# Fitting a nanobody to a DUF6894 protein

How does a binder cover greasy side chains when charged ones lie right beside them? This site, on a DUF6894 domain-containing protein from Erythrobacteraceae, mixes phenylalanines and valines with arginines, aspartates and other polar residues. Burying nonpolar surface is generally favorable, but polar groups need new partners when they lose water.

Target sequence: MPDFRFFLERGNMRSREVSFDLPDLSVVGHVAKQFARQHAAREIGTGHLNLAQEVTVLDCTDAVVARYPLADFLCVE

Starting nanobody (VHH): EVQLLESGGGLVQPGGSLRLSCAASGFTSNVIIESWVRQAPGKGPEWVSGIDADDGSTYYARSVKGRFTISRDNSKNTLYLQMNSLRAEDTAVYYCAREGLEPDDDGDLSARRYRGQGTLVTVSS

This is the structural model for those sequences.
Amino acid sequence: MPDFRFFLERGNMRSREVSFDLPDLSVVGHVAKQFARQHAAREIGTGHLNLAQEVTVLDCTDAVVARYPLADFLCVE
Amino acid sequence: EVQLLESGGGLVQPGGSLRLSCAASGFTSNVIIESWVRQAPGKGPEWVSGIDADDGSTYYARSVKGRFTISRDNSKNTLYLQMNSLRAEDTAVYYCAREGLEPDDDGDLSARRYRGQGTLVTVSS
């Protein structure tokens, strides 16, 4: 069962990787959304949110299989 | 203490149906996705189905789509898998799993993954 690793990054800074066993890329985007939103909720709790971050997803070969800008998962009004 | 307990497995003929249940207790963490994973004899684990813990979106492996239905009863903290049109290749131990995120001391998130003991489903004529 494929393992995918998720992290937020901005420039040369990045969060700790979090790993999930997922069937394929069709589910990866959904998990990336939840991962991004939980990170954003924690950042907002400190009074800050950096919208210039991305969720990067790696497969078991360390290949980047997806990138999602954090802002794509949020509605800021 | 976090516990997941599967039930509802058994012996069924091809074309038959079963409903699996996964009762959860002791959870305090942020759950992202709840899922069913199966492991056939001599095979590696295979992800079967998942449900988003927040908005309830459902996902299925191609091998079960249209035949299996995942659902959740929040009042009972219980995950279900309705399995219809069962085939011999569906024979496996079925595990429920929860994937979540918890803050660590550094302000990063860490994965918390929980898996039950499994329930055996045998599809045989």
């Amino acid at each position: 069962m494929p393992d995918f690793r998720f992290f937020l990054e901005r420039g040369n800074m990045r969060s700790r990787e979090v790993s999930f066993d997922l069937p394929d890329l069709s589910v990866v985007g959904h998990v990336a959304k939840q991962f991004a939103r939980q990170h954003a909720a924690r950042e907002i709790g400190t009074g800050h949110l950096n919208l210039a971050q991305e969720v990067t997803v790696l497969d078991c070969t360390d290949a980047v299989v997806a990138r999602y800008p954090l802002a794509d998962f949020l509605c800021v009004e | 203490e976090v516990q997941l307990l599967e039930s509802g497995g058994g012996l069924v003929q091809p074309g038959g149906s079963l409903r699996l249940s996964c009762a959860a207790s002791g959870f305090t963490s942020n759950v992202i996705i709840e899922s069913w994973v199966r492991q056939a004899p001599g095979k590696g684990p295979e992800w079967v189905s998942g449900i988003d813990a927040d908005d309830g979106s459902t996902y299925y492996a191609r091998s079960v789509k249209g035949r299996f239905t995942i659902s959740r009863d929040n009042s009972k903290n219980t995950l279900y898998l309705q399995m219809n049109s069962l085939r011999a290749e569906d024979t496996a131990v079925y595990y429920c799993a929860r994937e979540g995120l918890e803050p660590d001391d550094d302000g990063d998130l860490s994965a918390r993954r929980y898996r039950g003991q499994g329930t055996l489903v045998t599809v045989s004529s």

Numbering runs sequentially along each chain and follows no antibody scheme. Initially, the binder's CDR3 loop sets Leu101 against target Val18, Phe20, Phe35 and Gln38, while CDR1 and CDR2 meet a target helix.

All structures and outcomes here come from building and evaluating computer models, not from measurement. Each step is compared with the reference, the best design so far.

## The CDR3 loop and the helix face

### Step 1: What does P103V/S110I do in CDR3?

Prediction: Binding is essentially unchanged. Valine rests against target Arg42 as proline does, and position 110 stays peripheral. The salt bridge to target Arg16 passes from binder Asp106 to Asp108, which loses its hydrogen bond to that arginine's backbone. The start remains the reference.

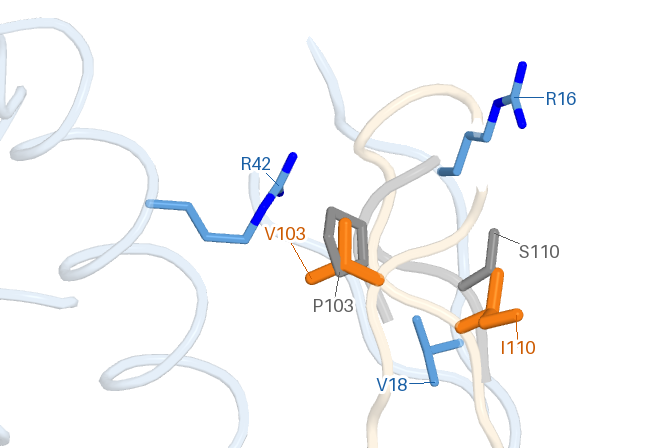
P103V/S110I near target Arg16, Val18 and Arg42, with old side chains gray, new ones orange and target residues blue. Throughout, dashed lines are the polar contacts of just the one model drawn; the description keeps to bonds found in a majority of the models.

### Step 2: How does D55A fare in CDR2?

Prediction: It comes out level and is not kept. Alanine gives up the salt bridge to target Lys33, while binder Ser110 gains a hydrogen bond to target Arg16. The bridge may be worth little, or its loss may be offset.

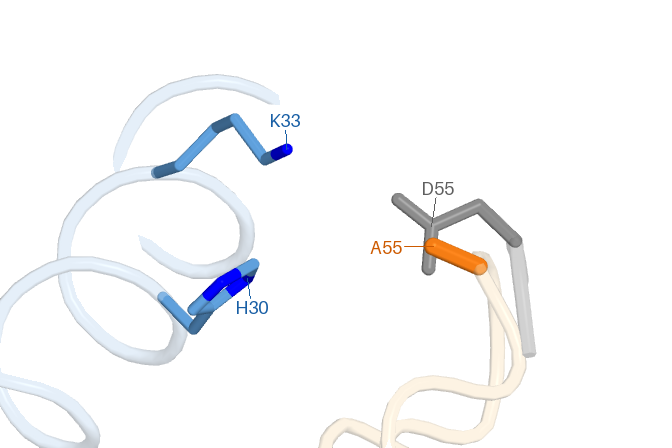
D55A near target His30 and Lys33.

### Step 3: What follows from I33L/L109F, in CDR1 and CDR3?

Prediction: The pair is predicted to bind better and becomes the reference. Binder Phe109 retains leucine's contacts with target Gln38 and His39 and also reaches Arg42, while binder Leu33 only grazes target Leu22 and Val27. A broad ring plausibly suits these long helix side chains, although neither substitution is tested alone.

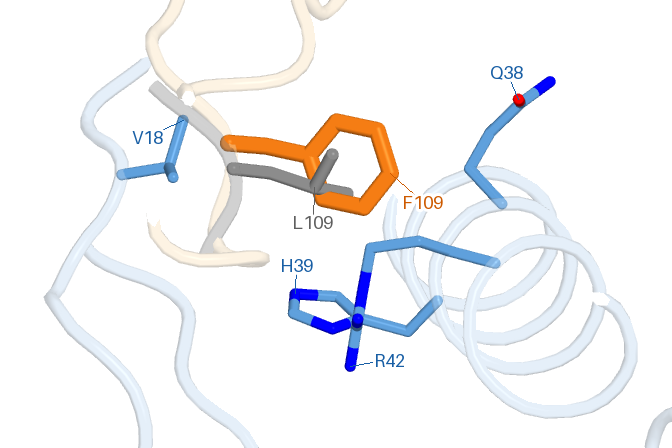
L109F beside target Val18, Gln38, His39 and Arg42.

### Step 4: What happens with D108F/F109Y in CDR3?

Prediction: The design underperforms in silico and is dropped. In the reference, binder Asp108 hydrogen-bonds to the backbone of target Arg16, which a phenylalanine side chain cannot do, and binder Phe109 lies along the helix. The variant cannot be placed reliably, so any structural explanation is tentative.

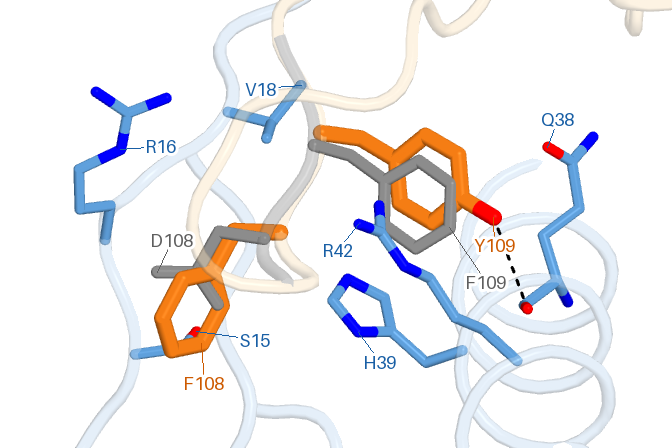
D108F/F109Y with target Ser15, Arg16, Gln38, His39 and Arg42.

### Step 5: Does D106S in CDR3 make a difference?

Prediction: Hardly any, so the reference stands. Serine only brushes target Arg16, where aspartate forms a salt bridge. Water competes well for surface charges, which may make this pairing dispensable.

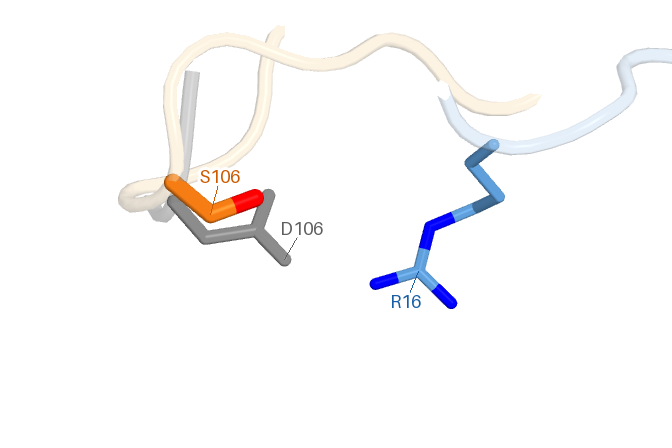
D106S beside target Arg16.

### Step 6: How does L33R/G107L, in CDR1 and CDR3, compare?

Prediction: It comes out behind and is discarded. Binder Arg33 presses against target Leu22, and binder Leu107 goes beyond glycine's fleeting contacts, meeting target Arg42 and Thr46 and making a backbone hydrogen bond to His39. However, binder Asn30 loses touch with target Gln38. Burying a charge or restricting a flexible glycine may cost more than the added contacts return.

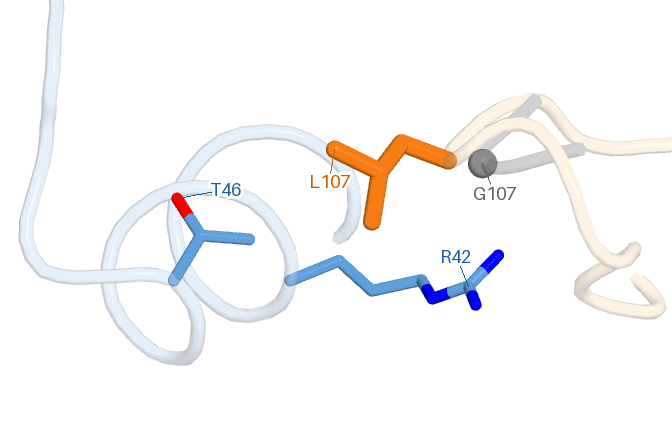
G107L near target Arg42 and Thr46.

## The strand and its neighbors

### Step 7: What is the effect of R113N, late in CDR3?

Prediction: Binding holds steady, and the arginine stays. Asparagine exchanges a salt bridge to target Asp21 for contact with Phe20. New hydrogen bonds, from binder Asp52 to target Gln34 and from binder Asp108 to target Arg42, may compensate.

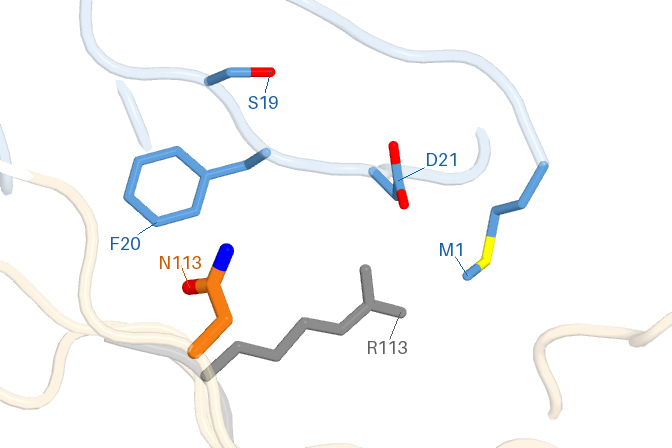
R113N with target Met1, Ser19, Phe20 and Asp21.

### Step 8: Where does G100H/F109T in CDR3 leave the design?

Prediction: It is predicted to bind worse and is set aside. Threonine offers less surface than phenylalanine to target Gln38, His39 and Arg42, while histidine adds bulk where glycine skims target Phe20. Either could matter, but the modelled arrangement is too uncertain to tell.

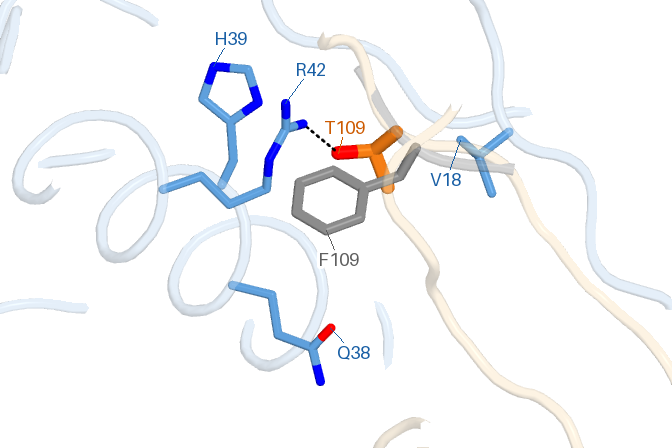
F109T with target Val18, Gln38, His39 and Arg42.

## The arginines and the surface between them

### Step 9: What if D54L/D106T removes a charge from both CDR2 and CDR3?

Prediction: The result is a tie, leaving the reference in place. Binder Leu54 trades a salt bridge with target Arg37 for contact with Gln34, and binder Thr106 lets go of target Arg16. Elsewhere, binder Tyr59 loses target Val27, while binder Asp52 and Asp108 gain hydrogen bonds, perhaps balancing the losses.

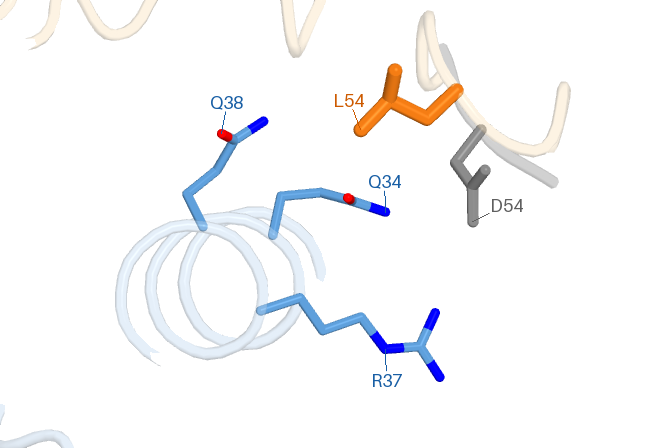
D54L near target Gln34, Arg37 and Gln38.

### Step 10: How does CDR3 respond to D106E/G107K?

Prediction: The design performs much as before and is not adopted. Binder Glu106 makes a backbone hydrogen bond to target Arg42, and binder Lys107 remains as marginal as glycine. Binder Asp105 takes over the bridge to target Arg16, suggesting that this loop's acids can stand in for one another.

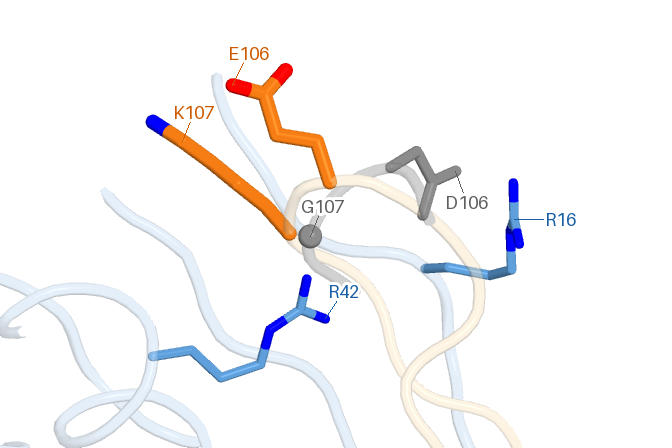
D106E/G107K beside target Arg16 and Arg42.

### Step 11: What does reversing the charge with D106R do?

Prediction: Little changes, and the aspartate is retained. The new arginine loses the bridge to target Arg16 and finds no lasting partner, while binder Asp54 engages target Gln34. A side chain free to point into water could escape the expected repulsion.

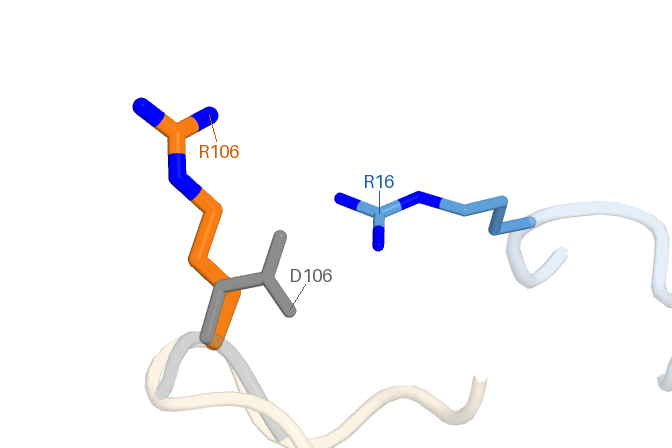
D106R near target Arg16.

### Step 12: What comes of G100L in CDR3?

Prediction: It runs even with the reference, which stays. Like glycine, leucine makes only glancing contact with target Phe20, so its extra nonpolar surface apparently has little to cover.

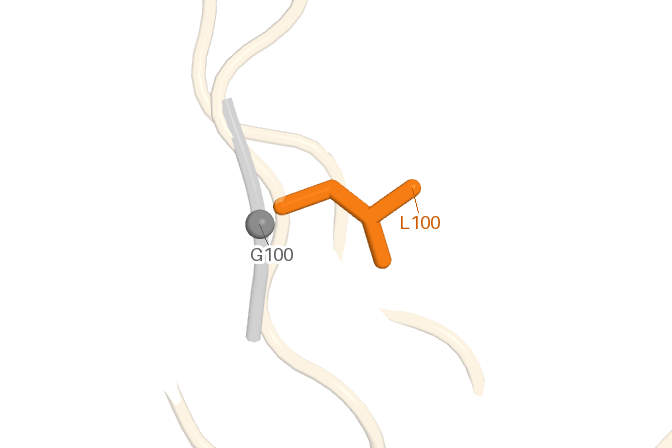
G100L, with no target residue near enough to be drawn.

### Step 13: How does L33M/F109Y perform across CDR1 and CDR3?

Prediction: The pair is predicted to weaken binding and is rejected. Binder Met33 settles against target Val27 and His30. Binder Tyr109 preserves the ring's contacts and adds a hydrogen bond to the backbone of target Gln38, while binder Asp54 loses its bridge to target Arg37. These contacts do not readily explain the decline.

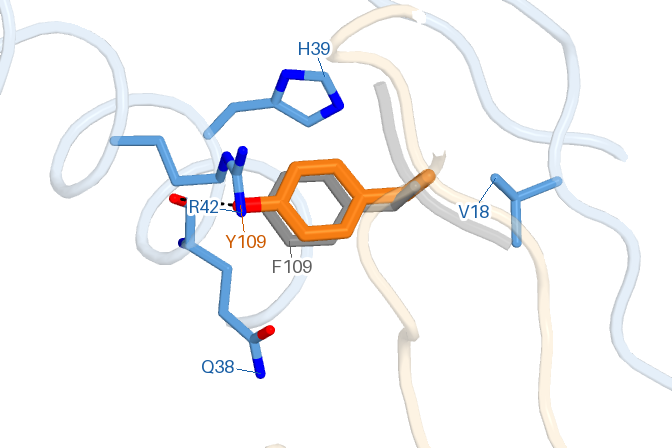
F109Y beside target Val18, Gln38, His39 and Arg42.

### Step 14: What if D106G removes that CDR3 side chain entirely?

Prediction: The two designs are on a par, so the reference continues. The bridge to target Arg16 disappears, and binder Asp108 gains a backbone hydrogen bond to target Arg42. Together with the other replacements here, this suggests that position 106 needs no particular side chain.

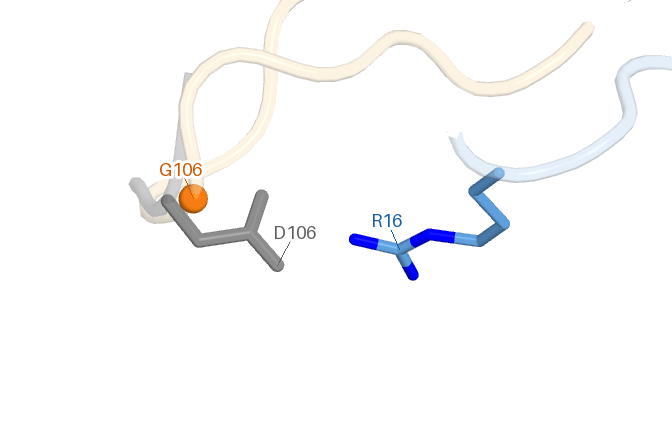
D106G beside target Arg16.

## The target backbone along CDR3

### Step 15: What does turning an acid into an amide with E99Q do?

Prediction: It outperforms the reference in silico and replaces it. Binder Gln99 maintains glutamate's contact with target Phe20, adds Asp21 and hydrogen-bonds to that residue's backbone. A neutral amide can donate hydrogen bonds and probably approaches the aspartate more easily than an acid can. Binder Arg113 also gains a bridge to target Asp3, although binder Asp54 loses its bridge to target Arg37.

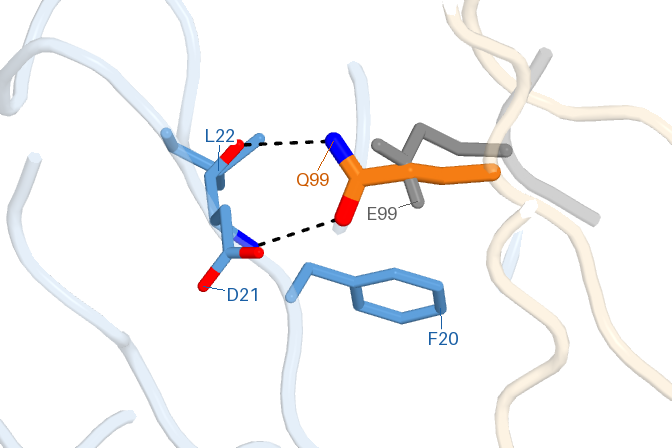
E99Q with target Phe20, Asp21 and Leu22.

### Step 16: Does lengthening an acid with D108E matter?

Prediction: Binding is about the same, and aspartate stays. Glutamate still touches target Ser15 and Arg16 and hydrogen-bonds to the latter's backbone, though a backbone hydrogen bond to Arg42 is lost. Either acid seems to serve.

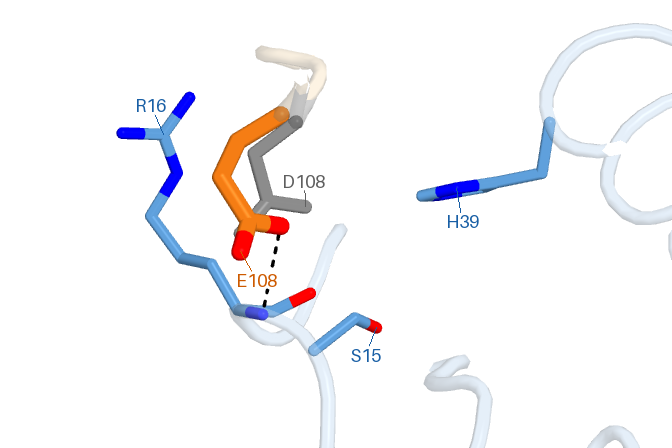
D108E near target Ser15, Arg16 and His39.

### Step 17: How does shortening two side chains with Q99N/F109A turn out?

Prediction: The variant is predicted to bind far worse and is abandoned. Binder Asn99 still meets target Phe20 but no longer reaches Asp21 or its backbone. Binder Ala109 forfeits the ring's packing along the helix and a backbone hydrogen bond to target Arg16. Reach may matter at both positions, but their shares cannot be separated.

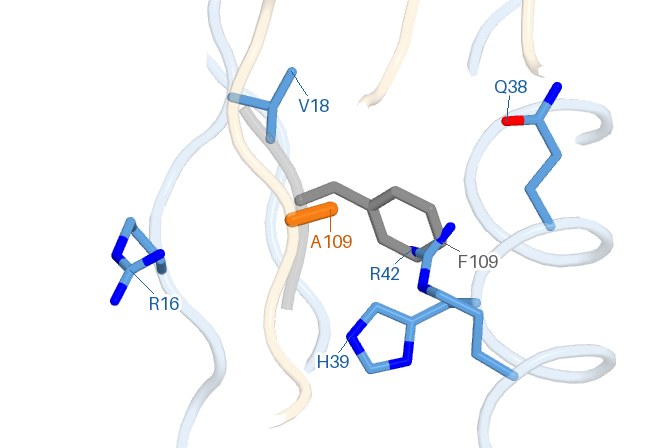
F109A with target Arg16, Val18, Gln38, His39 and Arg42.

## Polar contacts along the helix

### Step 18: What does adding a charge to CDR2 with S57D do?

Prediction: It has no clear effect and is not carried forward. Serine has no consistent partner, and aspartate merely skirts target His30, probably too loosely to count. Binder Asn30 gains a hydrogen bond to target Gln38 without evident benefit.

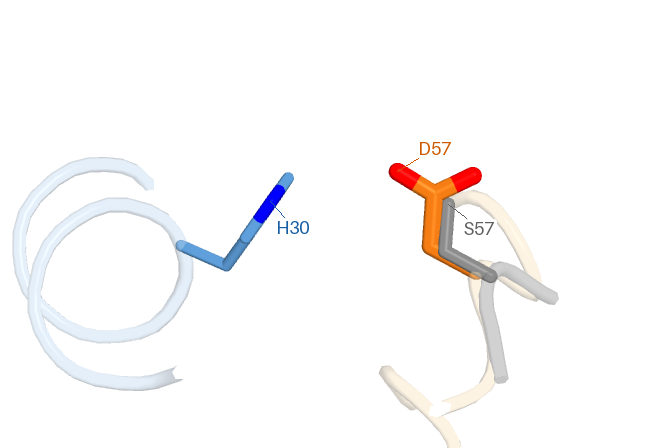
S57D near target His30.

### Step 19: How does D52N/D104Q fare, in CDR2 and CDR3?

Prediction: The pair is predicted to strengthen binding and becomes the reference. Binder Asn52 stays against target His30 but loses the hydrogen bond. Binder Gln104 gives up a bridge to target Arg16 while keeping its backbone hydrogen bond to Arg42. The bridge to target Lys33 shifts from binder Asp55 to Asp54, and binder Asn30 hydrogen-bonds to target Gln38. Amides may shed water more cheaply than acids, but neither substitution can be credited alone.

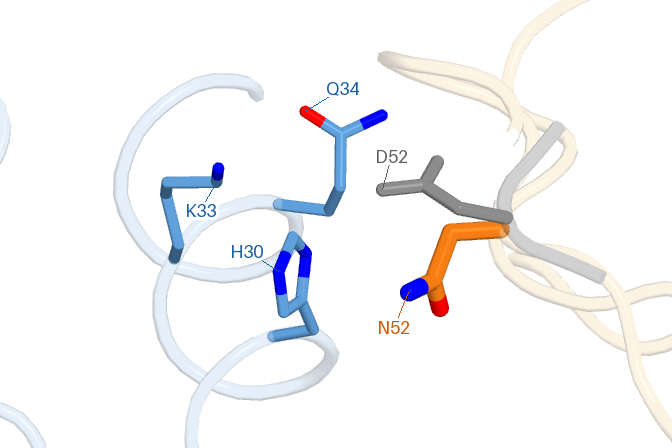
D52N beside target His30, Lys33 and Gln34.

## The whole interface

The best design carries I33L/D52N/E99Q/D104Q/L109F. It comes out far ahead of the start in the prediction, with a confidently modelled interface.

Final sequence: EVQLLESGGGLVQPGGSLRLSCAASGFTSNVILESWVRQAPGKGPEWVSGINADDGSTYYARSVKGRFTISRDNSKNTLYLQMNSLRAEDTAVYYCARQGLEPQDDGDFSARRYRGQGTLVTVSS

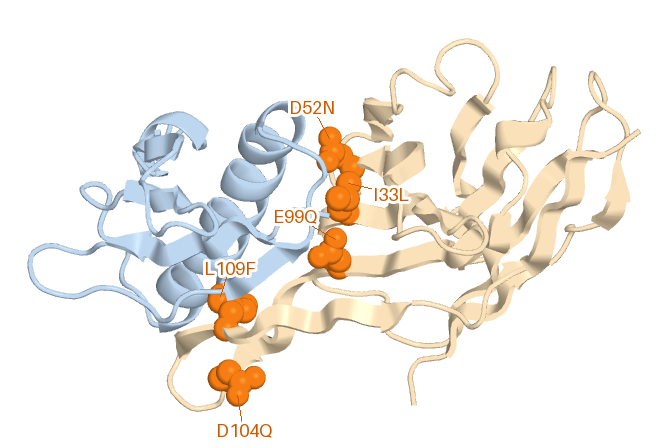
The final complex, with the target pale blue, the binder pale orange and side chains that differ from the start as orange spheres.

The predictions favor glutamine at binder position 99, neutral and long enough to reach the backbone of target Asp21. They also favor designs with phenylalanine at 109, against target Gln38, His39 and Arg42, and with amides at 52 and 104, though this evidence comes from paired substitutions. Either acid suits binder position 108, beside target Arg16. Binder Ile32, Trp47, Tyr59 and Leu101 cover nonpolar surface in the model but are never varied.

Individual salt bridges from binder positions 55, 106 and 113 appear replaceable, and extra contacts alone do not ensure a predicted gain. The changes to avoid, each seen within a pair, are replacing the binder's Phe109, especially while shortening Gln99, and combining arginine at 33 with leucine at 107.